User: An arginine on a target loop lies between my binder's second helix and its acidic tail, touching both. The target is a putative NADH-flavin reductase from Actinomycetes. How does the rest fit?

Target: MRIAVFGSTGATGRQVVAQALAAGHEVTAFVRDPAKAPPARDGLRIAVGQVTSDQAAVTAAVSGADAVVSALGTERNLQGLRSPTVMAQATPRIVRAMEEAEVGRLVWLSGLGVGDTMAQVPALPRLAYRVLGRVYADKAAGEQLLRRSSLDWTLVYPVMLTNGARTGRYRHGERLELRGVPTVSRADVADFVLGRVTAGDYLRKIAVIAD

Starting binder: SEEDKSPEEKKVLNLARRVIKILEKIIAKLQAQTDSKKAKKRQKTIDGLRRIIDMLKGVFGLGGNNDDVDFQY

Advisor: All structures and binding outcomes here come from computed models of the complex, not from measurements. That arginine is R76. The binder's two helices cover a hydrophobic target surface that includes L78, L81, L124, L127 and V131, while its tail runs past the target's L161 and T74. Residues numbered above 73 are the target's, and the rest are the binder's unless I say otherwise.

User: What happens with D70L and Q72L in the tail?

Advisor: Predicted binding is essentially unchanged, so the starting design remains the template, the best so far on which each step builds. Position 70 trades salt bridges to R76 and R186 and a backbone hydrogen bond for packing against L161 and T162. Position 72 loses its hydrogen bonds and moves to L132. New hydrophobic contact may offset the polar losses.

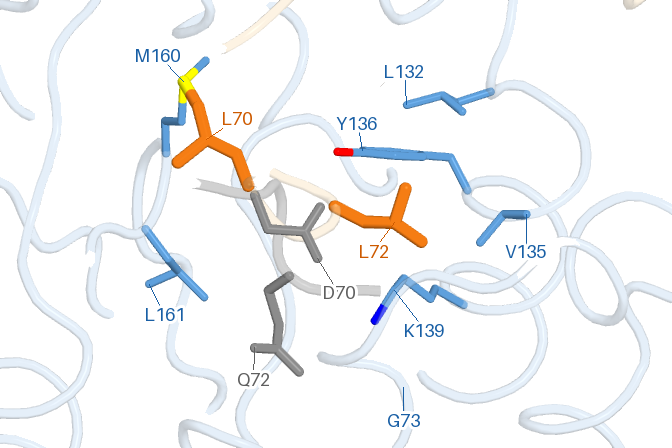
D70L and Q72L near target L132, K139 and L161, with old side chains gray, new ones orange and target residues blue. The close-ups each come from a single predicted structure, whose polar contacts are dashed; some don't hold up in repeat predictions, and the text doesn't count them.

User: And E8D in helix 1 with V59Y in helix 2?

Advisor: This step leaves predicted binding about level, and neither mutation is kept. The shorter acid still pairs with R134, and tyrosine retains valine's contacts with R76 and L81, though not N77.

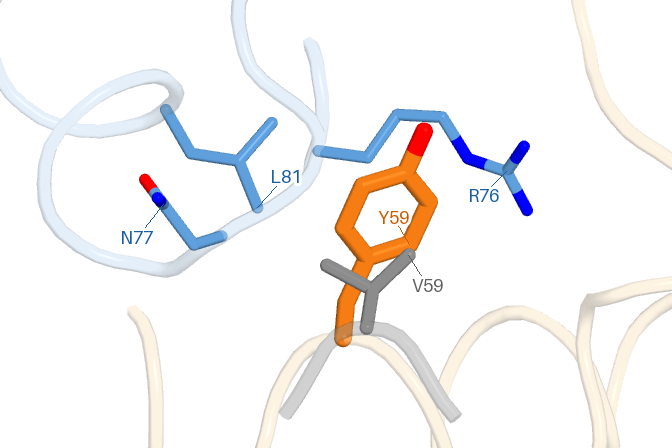
V59Y beside target R76, N77 and L81.

User: What about V69I and Y73I in the tail?

Advisor: Predicted binding hardly moves, so the template stays. I69 rests on M160, where valine only grazed L161 and R186. I73 preserves tyrosine's backbone hydrogen bond to T74 and lies against R76 and V135, suggesting that a ring is optional here.

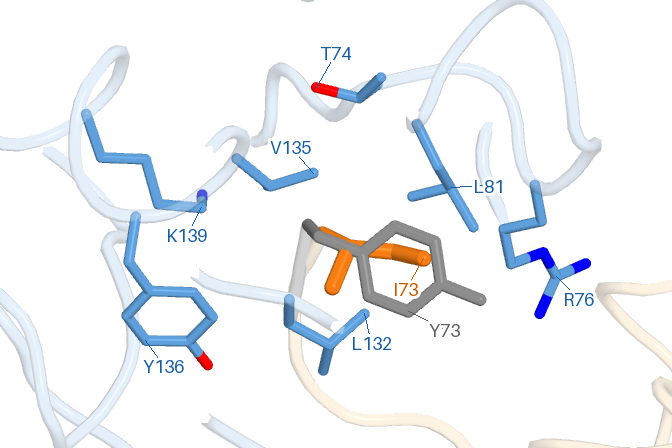
Y73I among target T74, R76 and V135.

User: How does L56A in helix 2 fare?

Advisor: It reduces predicted binding and is dropped. Leucine reaches V131, whereas alanine has no lasting contact with the target. The short side chain probably leaves a gap that a new contact between E8 and R82 cannot offset.

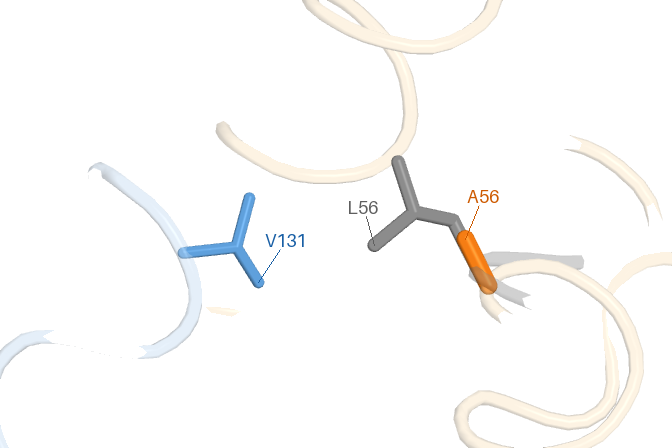
L56A opposite target V131.

User: And L49F in helix 2 with D67L in the tail?

Advisor: Predicted binding is reduced, so both are discarded. F49 keeps L124 and adds V181, but L67 merely leans on R76, losing aspartate's salt bridge to it and a backbone hydrogen bond to N163. Either the lost charge or the bulkier ring could be responsible.

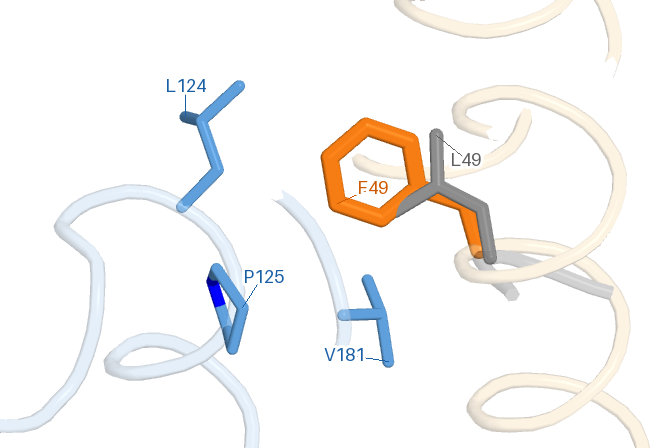
L49F near target L124, P125 and V181.

User: What does D68S do in the tail?

Advisor: There is no real change in predicted binding, and aspartate stays. Both side chains only skim T162, N163 and R186, so there seems little to lose.

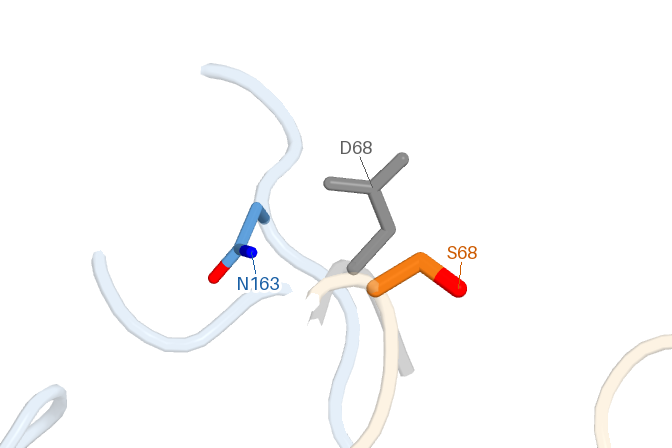
D68S beside target N163.

User: How about E9W in helix 1?

Advisor: Predicted binding is about the same, and the template keeps E9. Tryptophan still covers L78 and R82, but the salt bridge to R82 goes, as does K5's contact with L78. Its broad ring may compensate.

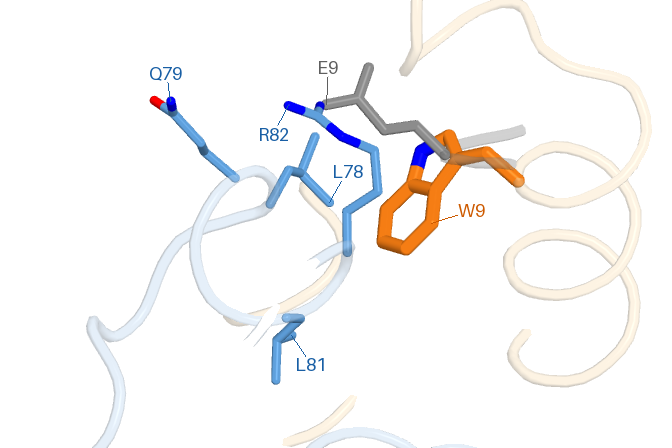
E9W against target L78 and R82.

User: What comes of M55S in helix 2?

Advisor: Predicted binding is improved, and this becomes the template. Methionine only brushes L132 and serine only brushes R76, so their own contacts don't explain the gain. E8 and V12 now pack against R134, hinting that the helices settle differently.

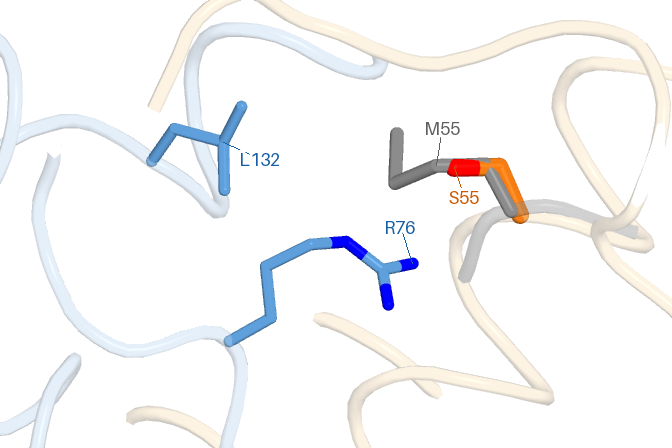
M55S with target R76 and L132.

User: And F60V in helix 2 with Q72E in the tail?

Advisor: Together they improve predicted binding, and both are carried forward. V60 keeps L78 but gives up L81 and V131, while V12 gains L81 and L56 gains A128. E72 retains L109 and L161, exchanges P158 for S110 and G111, and makes a backbone hydrogen bond to Y136. Helix repacking or a better seated tail could account for it, but neither mutation is tested alone.

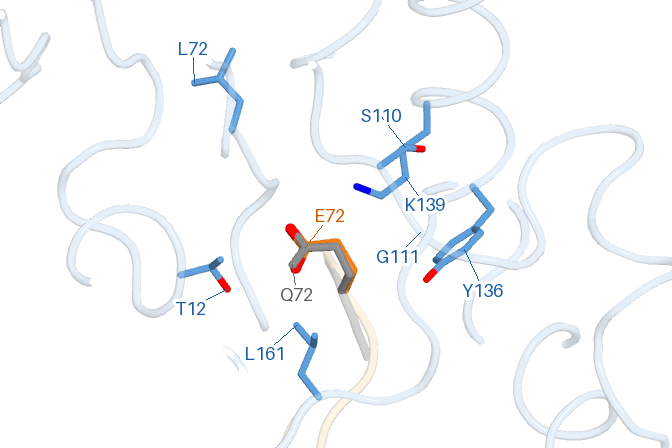
Q72E among target S110, G111, Y136 and L161.

User: What about V69N and D70T in the tail?

Advisor: The pair reduces predicted binding and is set aside. N69 loses valine's packing on T162. T70 loses aspartate's salt bridge to R76 and backbone hydrogen bond with L161, and neighboring tail contacts loosen. The earlier step with D70L tolerated losing those bonds, perhaps because it supplied packing that these polar residues lack.

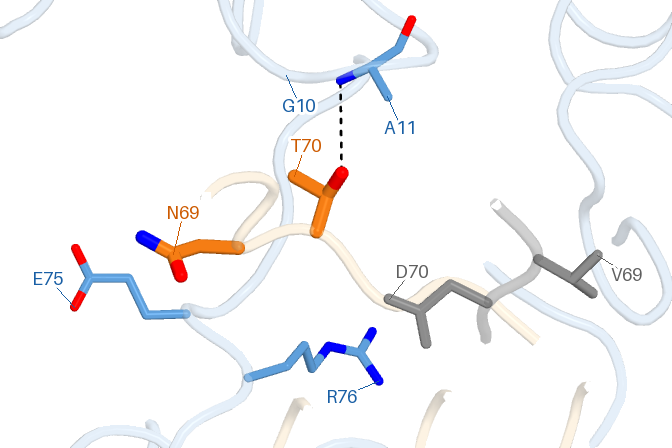
V69N and D70T near target G10, A11 and R76, with the old binder overlaid on the new pose.

User: How does Y73S at the tail's tip turn out?

Advisor: Predicted binding is reduced, so tyrosine stays. In this template it nestles among T74, R76, L81, L132 and V135, with backbone hydrogen bonds to T74 and K139. Serine shifts to the target's L72 and L109, and the binder's E72 loses packing too. It is probably too small and polar to anchor the tip.

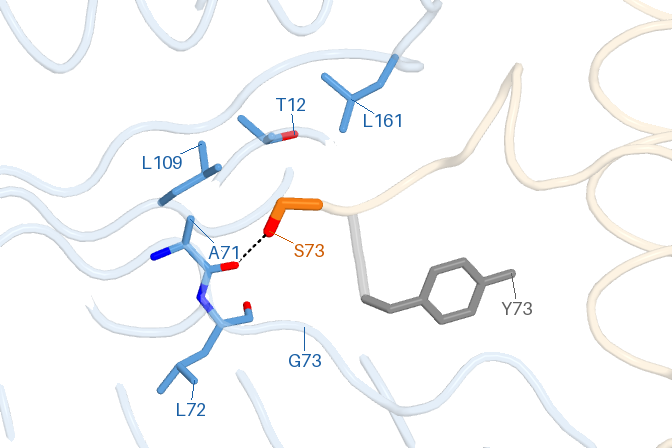
Y73S near target L72 and L109, with the old binder overlaid on the new pose.

User: And V59H in helix 2 with Y73L?

Advisor: These leave predicted binding practically unchanged and are not adopted. H59 keeps valine's contacts except N77. L73 holds the backbone bonds to T74 and K139 and still meets R76, L132 and V135, which fits a need for hydrophobic bulk.

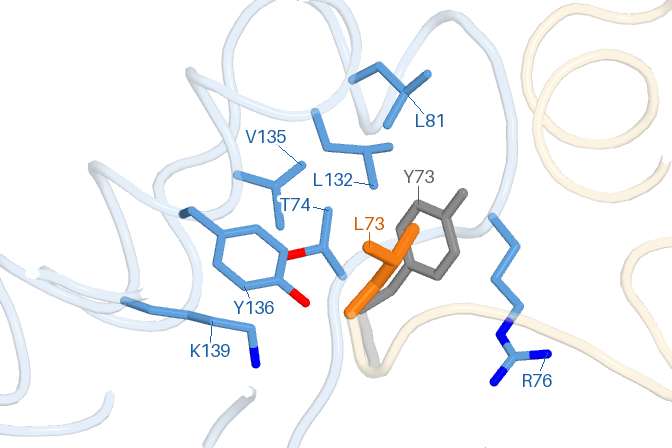
Y73L among target T74, R76, L132 and V135.

User: What follows from V59E with the tail mutation D68H?

Advisor: Reduced predicted binding, so the template stands. E59 forms a salt bridge with R76 but loses N77, L81 and the backbone bond with L78, while Y73 loses its backbone bonds. H68, like aspartate, stays peripheral. A charge at 59 may disturb the fit, though this step doesn't isolate it.

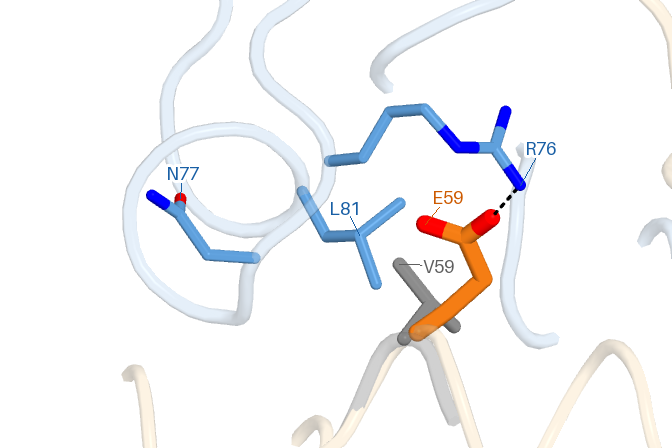
V59E beside target R76, N77 and L81.

User: How about S6F in the opening loop and L13A in helix 1?

Advisor: Predicted binding is reduced, and neither is retained. F6 meets R82 more fully than serine does, and A13 still touches L78, so the local contacts explain little. Elsewhere K5 loses L78, L56 loses A128 and V59 loses R76, suggesting a shift of the helices.

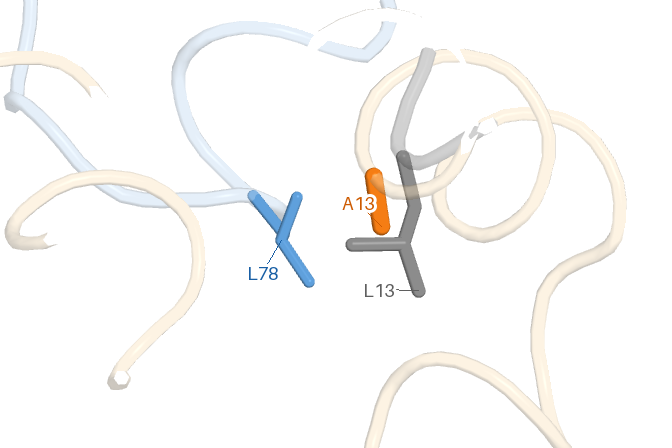
L13A beside target L78.

User: And V19M in helix 1 with I52L in helix 2?

Advisor: Predicted binding is greatly reduced, and the pair is rejected. M19 keeps L127 but loses V131, while L52 keeps M160 but loses P125 and V181. V60, F71 and E72 also shed contacts. Both replacements are hydrophobic, so shape is the likely problem, at either position or both.

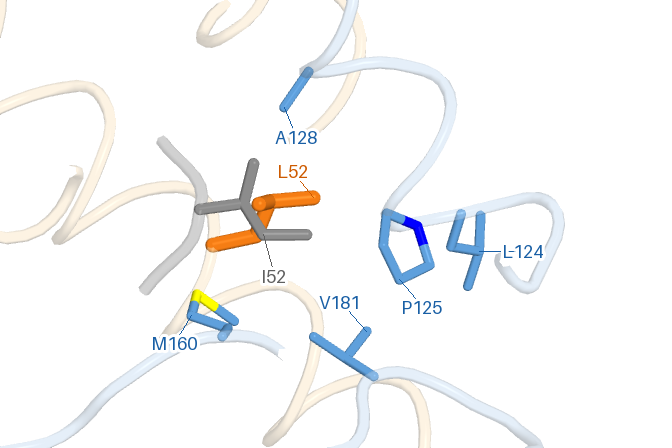
I52L among target P125, M160 and V181.

User: What do L49I and G58V in helix 2 give?

Advisor: They improve predicted binding and join the template. I49 touches L124 as leucine does, and V58 grazes R76 where glycine has no steady partner. Nearby, I52 gains L124 and F71 gains P125, while a backbone bond from D68 to R186 replaces that from D67 to N163. The benefit may be indirect, and cannot be assigned to either mutation.

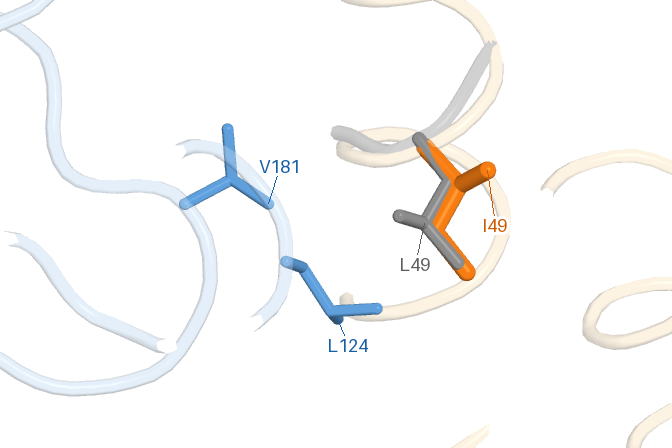
L49I near target L124 and V181.

User: What about I52V in helix 2 with V69M in the tail?

Advisor: This step sharply reduces predicted binding and is not kept. V52 loses L124, P125 and V181, and M69 loses T162, leaving both on M160 alone. The echo of I52L suggests that isoleucine's shape matters, although each came with another mutation.

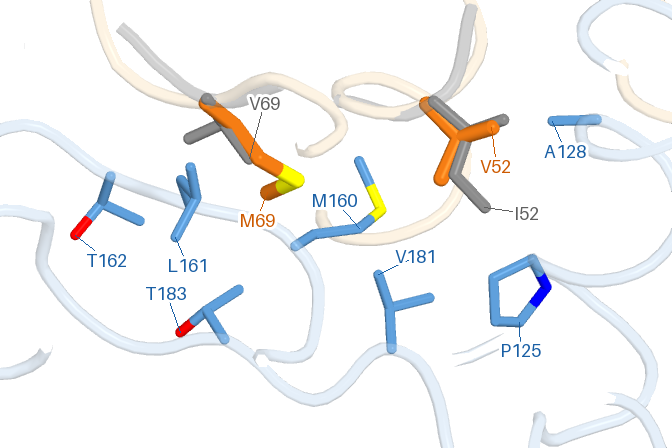
I52V and V69M near target P125, M160, T162 and V181.

User: And L23Y in helix 1?

Advisor: Predicted binding is roughly unchanged, so leucine stays. Tyrosine keeps L127 and adds packing and hydrogen bonds to the backbone of L124 and A128. However, I52 loses L124, so the gains may be cancelled.

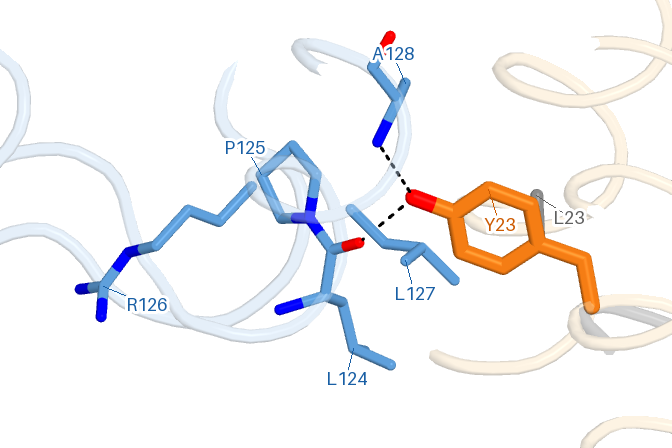
L23Y beside target L124, L127 and A128.

User: Which design comes out best overall?

Advisor: The one carrying L49I, M55S, G58V, F60V and Q72E. Its predicted binding is greatly improved over the start, and its interface is modelled with confidence.

Final binder: SEEDKSPEEKKVLNLARRVIKILEKIIAKLQAQTDSKKAKKRQKTIDGIRRIIDSLKVVVGLGGNNDDVDFEY

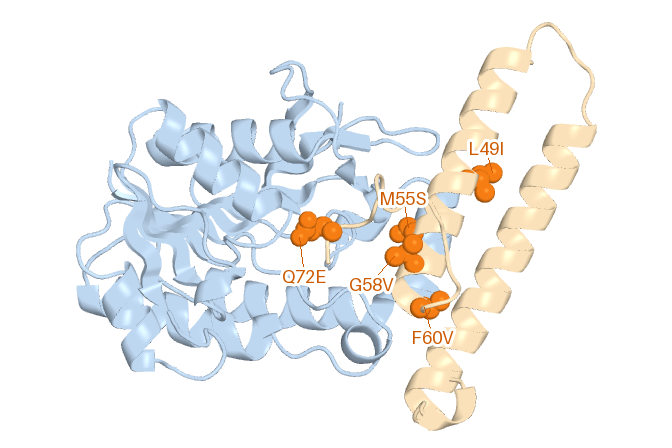
The whole final complex, with the target pale blue, the binder pale orange and side chains that differ from the start as orange spheres.

User: So what does this target want from a binder?

Advisor: The predictions favor closely fitted aliphatic side chains on the helices: I52 against L124, P125, M160 and V181, V19 against L127 and V131, and L56 reaching A128 and V131. They prefer serine to methionine at 55, and favor I49 with V58 and V60 with E72 as pairs. Position 59 accepts valine, tyrosine or histidine, all of which touch both R76 and L81.

In the tail, they favor backbone hydrogen bonds to T74, Y136, K139 and L161, with F71 against Y129 and L132 and a sizeable hydrophobic residue at 73. Position 70 appears to need either an acid facing R76 or replacement packing.

They argue against shrinking 56 to alanine or 73 to serine. Less certainly, because the mutations came in pairs, they also disfavor reshaping 19 or 52, an acid at 59, small polar residues at 69 and 70, F49 with L67, and F6 with A13. A new salt bridge or hydrogen bond seems to offer little when it displaces existing packing.